# Mutating a minibinder against dTDP-4-dehydrorhamnose 3,5-epimerase

The target was dTDP-4-dehydrorhamnose 3,5-epimerase from Alphaproteobacteria.

Target sequence: MKIEDTAIADVKIIHLNSYSDSRGMFVETFDTRVIRNLGLENTFVQDATSVSSTKGTFRGLHFQKPPHAQTTFVRVVRGSIFDVTVDIRAGSPTFGQHVSVILNAEDWRVLYLPKGHAHGFCTLVDDCHVAYKLGDHYAPDKAGGIQLDDADLGIDWPLDPAKGIISDKDRANPCLRDLGPVFD

Starting binder sequence: GLLSRIIRNQLGEELHLMSILKQPLPTKEEMQLAKKIVKDQEKIVKKIEKAKGYTPKEKRLVKQLAQILKVLKGVLERGIAKHAARKAARAAQ

Predicted complex (target, then binder):
Amino acid sequence: MKIEDTAIADVKIIHLNSYSDSRGMFVETFDTRVIRNLGLENTFVQDATSVSSTKGTFRGLHFQKPPHAQTTFVRVVRGSIFDVTVDIRAGSPTFGQHVSVILNAEDWRVLYLPKGHAHGFCTLVDDCHVAYKLGDHYAPDKAGGIQLDDADLGIDWPLDPAKGIISDKDRANPCLRDLGPVFD
Amino acid sequence: GLLSRIIRNQLGEELHLMSILKQPLPTKEEMQLAKKIVKDQEKIVKKIEKAKGYTPKEKRLVKQLAQILKVLKGVLERGIAKHAARKAARAAQ
């Protein structure tokens, strides 16, 4: 595994090693010893998958508040997404900044985001499958979100969120300025 | 096989180009190069779409290639509009 840095110092892209033969491929997508040796948090308690059938589906921007904040691994199993992470730690030198990454199933990359970040994406093709590893269990009373098209974030989505497939809950998310302090 | 590798290589090129175009301030030279590459990709994708005998996986990858090209064209068009708007704003000062 190889780490690539992003503009937000604690947000990492992890390049997975793949092995191919006449049957196809084998890839170790998570190994606690490898993650520990990279100096990253390696405690994850829940795995999840989202399936988005239609290109232009938007999910996020999501986070979970303390004491149930989540470190997150994001991997595309099928398709391609434009993936966004926002630093929402009030004391961070990168507060309110974002990183965008194009993730696809064919390049075997993982996005690692620690606690104190919000996450979302839009699908670039039909039939996108996204797999997550989460550092804490779902706590609905701590669930939060930020508007996908928040003008202060200035996320340059490759597809228009106004024309996207978005849940009612995600459409109702506040802007960052209206959220208040959530993380230090 | 070979055809799957060709399609995956073209997909990678399209996604890489979109990453360049999503940079905050592409140069004039980068925008001109992107226009040429998008035109060349349209020709290649049309040829790939016309080919026959694809496996189900290859059919899916060809569809993804065409879908990403359409997204890429939209990104390029908005980039051109942003560049024109900045030029007009500077001229009005």

Every structure and every effect on binding described here came from computation, not experiment.

## Q64D

Binding-wise, the Q64D mutant was predicted to be improved. Gln64, on helix 3 of the binder, had rested against the target's Val125. Aspartate kept that contact and added a salt bridge to the target's Arg78. That arginine also lay near the binder's Arg60, so a negative charge probably suited an otherwise positive spot.

On binder helix 1, Ser4 and Arg8 gained hydrogen bonds to the target's Glu106, while Leu15 and Met18 drew away from the target's Asn104 and Ile102, respectively. This mutant became the parent sequence.

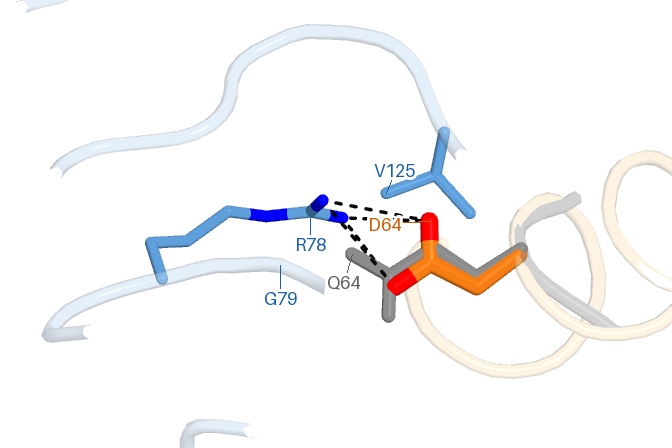
Q64D, with the old side chain in gray, the new one in orange, and target residues Arg78, Gly79 and Val125 in blue. The close-ups each come from a single predicted structure, whose polar contacts are dashed; the text counts only contacts that most of the models share.

## K22L

Incorporating K22L left the predicted affinity about the same. In the parent sequence, Lys22 on helix 1 only grazed the target's Asp156, whereas leucine settled against Phe82, Asp156 and Pro158. However, the binder's Ser4 and Arg8 lost their hydrogen bonds to the target's Glu106, so gains at one end of the helix may have been offset at the other. The mutation was not kept.

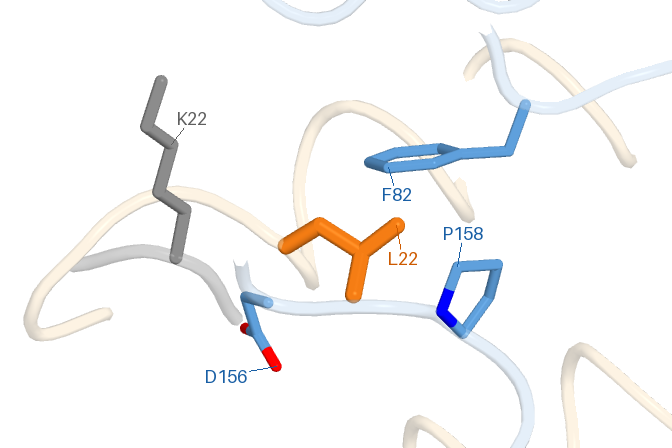
K22L near target residues Phe82, Asp156 and Pro158, with the old binder overlaid on the new pose.

## L61V

The L61V mutant was expected to bind more weakly than the parent sequence. Leu61 on helix 3 had reached the target's Glu106, but valine made no lasting contact with the target, and the binder's Ser4 also sat less snugly against Glu106. Valine is hydrophobic too, so the likely problem was its shorter reach. Leu61 stayed.

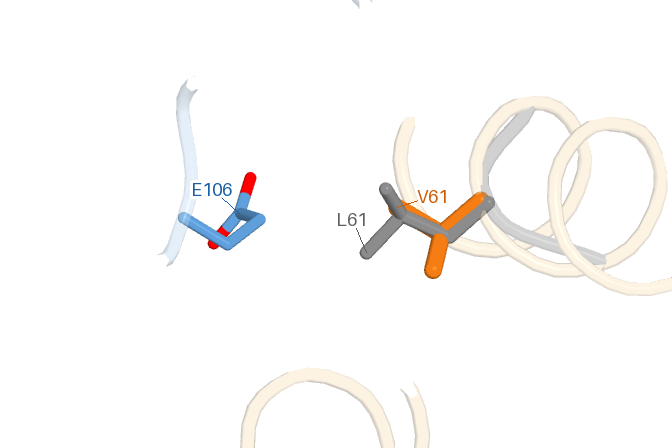
L61V beside target residue Glu106.

## D64Y

With D64Y, the binder was expected to bind far less tightly. Asp64 had paired with the target's Arg78 and touched Val125, but the tyrosine mutant could not be placed reliably on the target, leaving its contacts unknown. Together with the glutamine result, this suggested that position 64 favored a small, acidic side chain over a bulky, neutral ring. Asp64 was retained.

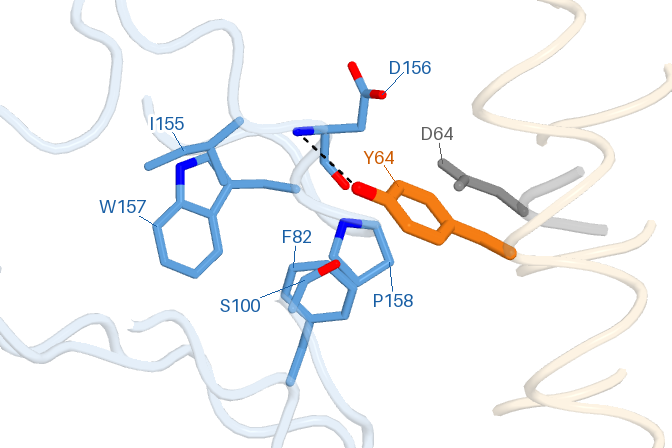
D64Y with target residues including Phe82, Asp156 and Trp157, and the old binder overlaid on the new pose.

## K70D

The computed effect of K70D on binding, judged against the parent sequence, was an improvement. Lys70 on helix 3 had only brushed the target's Lys55, a loop residue of the same charge. Aspartate formed a salt bridge with it while the other contacts held steady, so turning a likely repulsion into an attraction probably explained the gain. Q64D+K70D became the parent sequence.

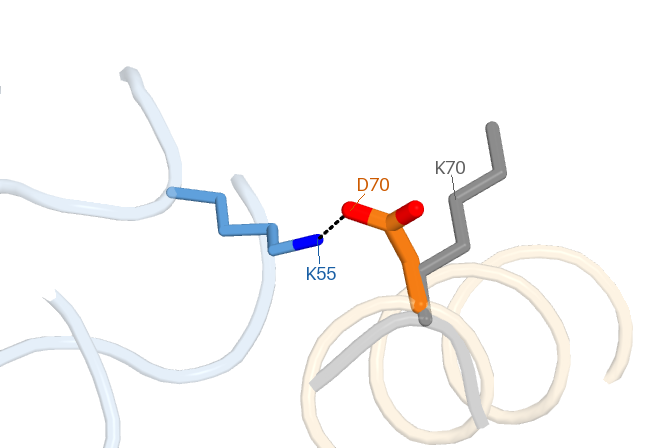
K70D beside target residue Lys55.

## L11F

In terms of predicted binding, the L11F mutant was impaired. Leu11 on helix 1 had nestled against the target's strand residues Ser80, Ile102 and Asn104. Phenylalanine kept these neighbors and also reached Leu124. On helix 3, however, the binder's Lys63 lost its salt bridge to the target's Asp126, and Val71 lost touch with the target's Pro158. The larger ring may have gained local contact at the expense of the overall fit. Leu11 stayed.

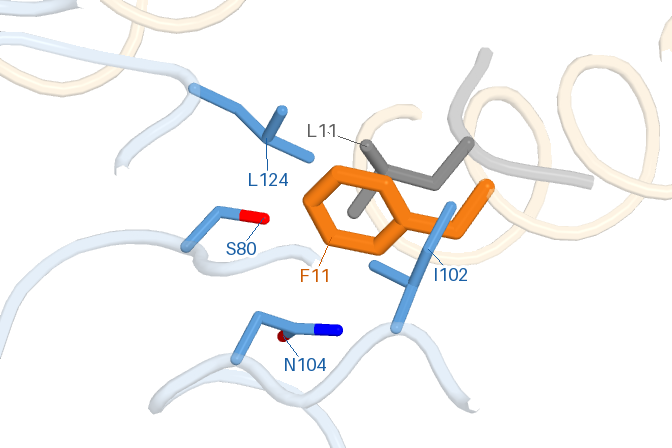
L11F among target residues Ser80, Ile102, Asn104 and Leu124.

## S4E

Introducing S4E did not appreciably alter the modelled affinity. Ser4, early in helix 1, had hydrogen-bonded to the target's Glu106. Glutamate stayed in contact but brought like charges together, and the binder's Arg8 lost its hydrogen bond to the Glu106 backbone. These changes looked unfavorable, so the contacts did not explain the neutral result. The parent sequence was retained.

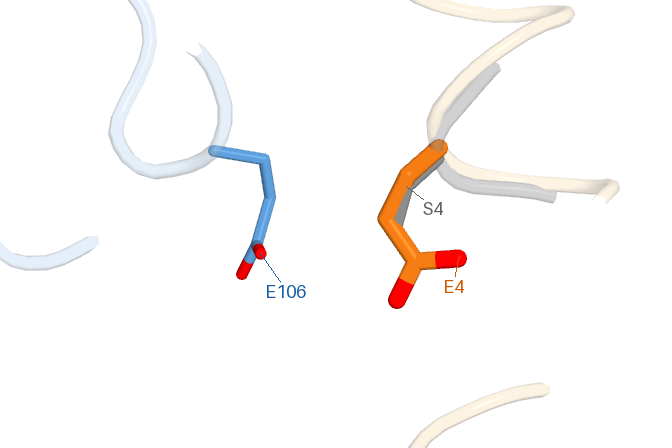
S4E beside target residue Glu106.

## L65A

Compared with the parent sequence, the L65A mutant was expected to bind about as tightly. Neither leucine nor alanine at this helix 3 position made sustained contact with the target. Alanine also suits helices, which may have helped the binder tolerate the smaller side chain. The mutation was not carried forward.

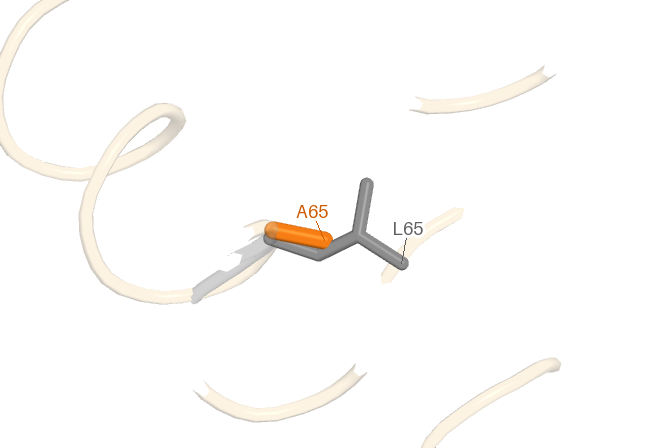
L65A, with no target residue near enough to be drawn.

## L11R

With L11R, the binder was predicted to bind less tightly. Unlike leucine, arginine missed the target's Ser80 and Asn104, although it still touched Ile102. It formed a salt bridge with the target's Asp107 but also approached the like-charged Arg109, and the binder's Lys63 again lost its pairing with the target's Asp126. The new salt bridge apparently could not repay these costs, and Leu11 was kept.

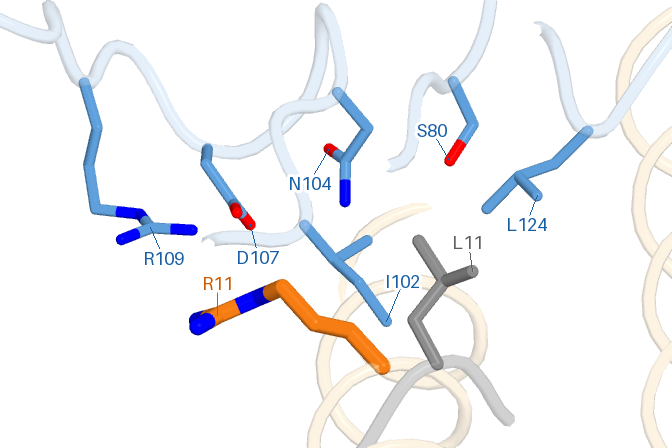
L11R with target residues including Ile102, Asp107 and Arg109.

## L15V

Judged against the parent sequence, the modelled effect of L15V on binding was neutral. Leucine and valine at this helix 1 position both leaned on the target's Ile102, suggesting that the smaller hydrophobic side chain sufficed. The binder's Arg8 lost its hydrogen bond to the backbone of the target's Glu106 without evident cost. The parent sequence did not change.

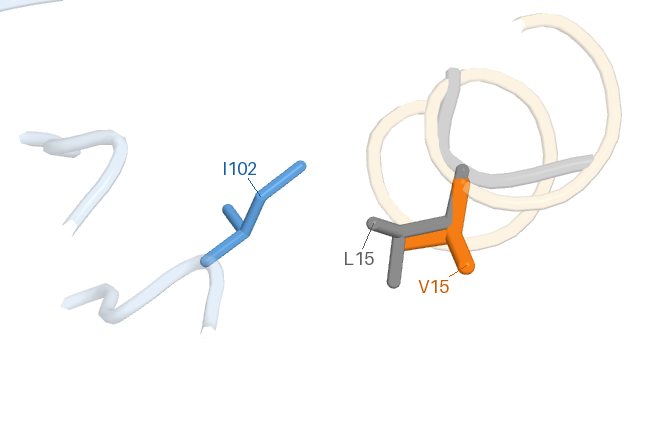
L15V beside target residue Ile102.

## R78E

Predicted binding of the R78E mutant was severely impaired. The binder's own Arg78, on helix 3, had donated a hydrogen bond to the backbone of the target's Pro158. Glutamate could not supply that bond and placed a negative charge near the target's Asp156. Helix 1 also lost its hydrogen bonds to the target's Glu106, but K22L had tolerated that, so the local changes were the likelier cause. Arginine was retained.

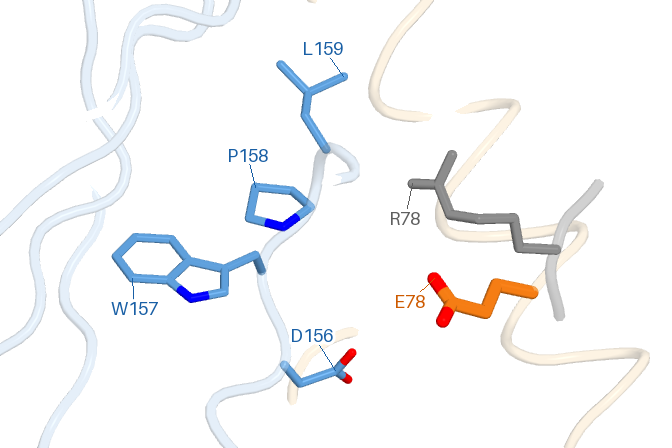
R78E near target residues Asp156, Trp157, Pro158 and Leu159.

## S4G

Incorporating S4G made little difference to the computed affinity. Glycine gave up serine's hydrogen bond to the target's Glu106 and kept only a glancing contact. As with S4E, the result suggested that this bond contributed little. The mutation was not adopted.

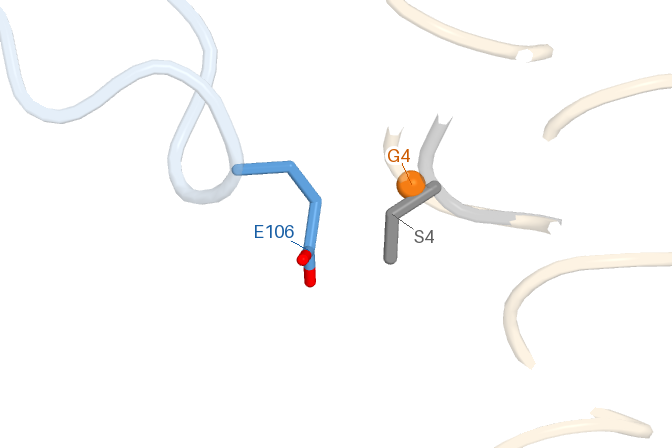
S4G beside target residue Glu106.

## V71R

The V71R mutant was expected to bind the target much more weakly than the parent sequence. Val71 on helix 3 had fitted against the target's Pro158 and Leu159, a nonpolar stretch of loop. No dependable arrangement of the mutant complex emerged, so new contacts could not be assigned. A long, charged side chain was presumably a poor match for this patch, and Val71 stayed.

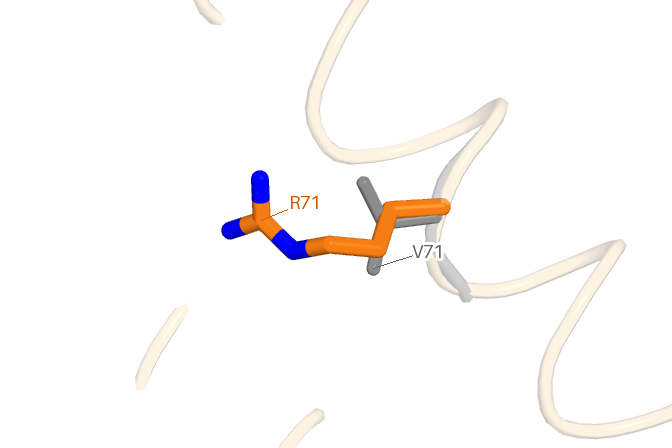
V71R, with the old binder overlaid on the new pose and no target residue near enough to be drawn.

## Q67V

With Q67V, the binder was expected to hold the target far less tightly. Gln67 on helix 3 had lain against the target's Lys55, Val125 and Asp126. It hydrogen-bonded to both the side chain and backbone of Asp126, and through its own backbone to Lys55. Valine, whose side chain cannot form hydrogen bonds, touched only the target's Leu124.

The binder also shifted, pulling its Leu11 off the target's Ser80 and Asn104, and its Leu15 off Ile102. Glutamine's polar network thus seemed to position both helices, and Gln67 was kept.

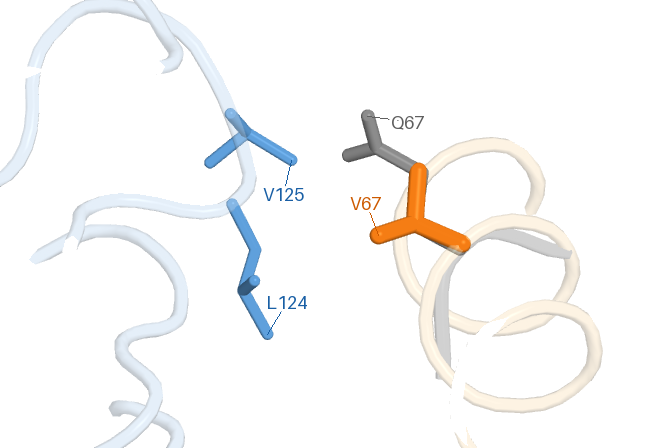
Q67V near target residues Leu124 and Val125, with the old binder overlaid on the new pose.

## D70P

The predicted effect of D70P on binding was a large reduction. The salt bridge from Asp70 to the target's Lys55 disappeared, proline found no stable partner, and the binder moved, losing its hydrogen bonds to the target's Glu106. Proline lacks the backbone hydrogen that helical bonding requires, so it may have distorted helix 3 as well as removing the charge. Asp70 stayed.

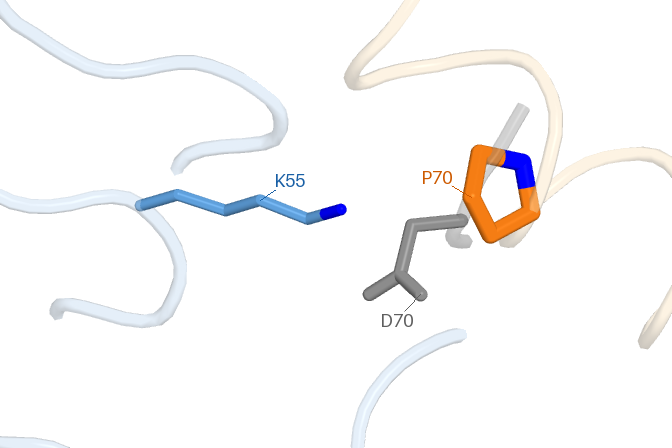
D70P with target residue Lys55.

## V71F

Binding-wise, the V71F mutant was computed to be greatly impaired. Valine had sat against the target's Pro158 and Leu159, whereas the mutant's placement was too uncertain to interpret. Since nonpolar phenylalanine and charged arginine both fared badly, excess size was a plausible common cause. Val71 was retained.

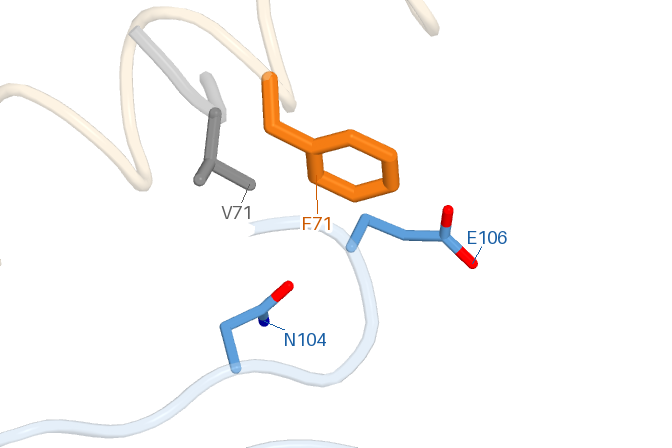
V71F with target residues Asn104 and Glu106, and the old binder overlaid on the new pose.

## L11D

Incorporating L11D sharply reduced the predicted affinity. Aspartate kept none of leucine's contacts with the target's Ser80, Ile102 and Asn104. The binder changed position and lost its hydrogen bonds to the target's Glu106. With phenylalanine and arginine also falling short, this surface appeared to prefer leucine's combination of moderate size and nonpolar character. The mutation was discarded.

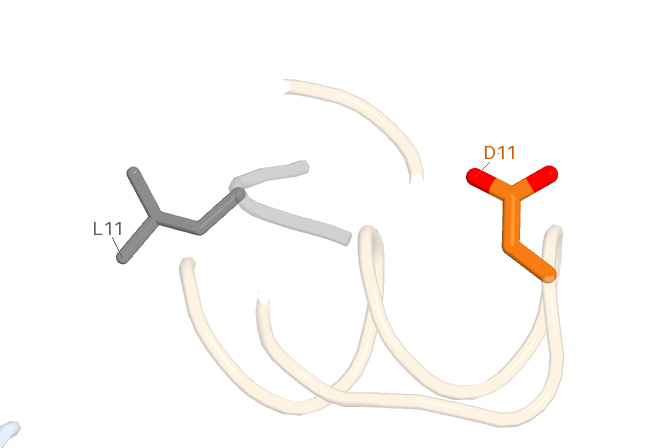
L11D, with the old binder overlaid on the new pose and no target residue near enough to be drawn.

## Q64D+K70D

The best design overall was Q64D+K70D. It was predicted to bind far better than the starting sequence, and its interface was modelled with confidence.

Final binder sequence: GLLSRIIRNQLGEELHLMSILKQPLPTKEEMQLAKKIVKDQEKIVKKIEKAKGYTPKEKRLVKDLAQILDVLKGVLERGIAKHAARKAARAAQ

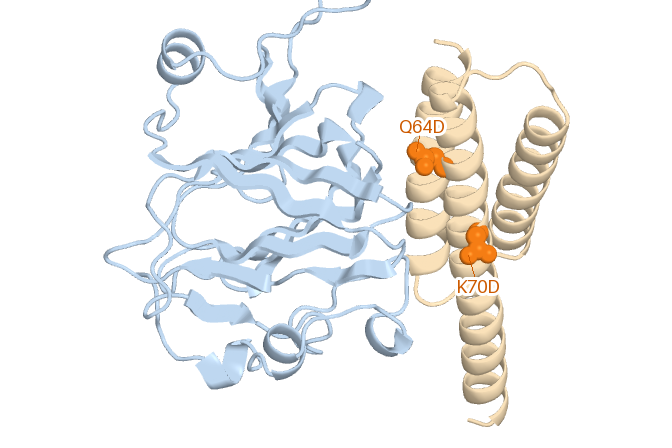
The whole final complex, with the target in pale blue, the binder in pale orange and the Q64D+K70D side chains as orange spheres.

## What the target wanted from a binder

The predictions favored an interface carried largely by binder helix 3. Aspartates at positions 64 and 70 matched the target's Arg78 and Lys55. Glutamine at 67 supplied hydrogen bonds to the target's Asp126, and arginine at 78 supplied one to the backbone of the target's Pro158.

Nonpolar side chains did best when their size fitted the site: a compact valine at binder position 71 for the target's Pro158 and Leu159, leucine at 11 for the strand surface around Ile102, and leucine at 61 to reach Glu106. Binder positions 4, 15, 22 and 65 tolerated the mutations tried but gained nothing from them.

The predictions disfavored bulky side chains at binder positions 64 and 71, charged or aromatic ones at 11, valine at 61 or 67, an acid at 78, and proline at 70. They did not reward every added contact, and favored complementary charges that left the key hydrogen bonds and nonpolar fit intact.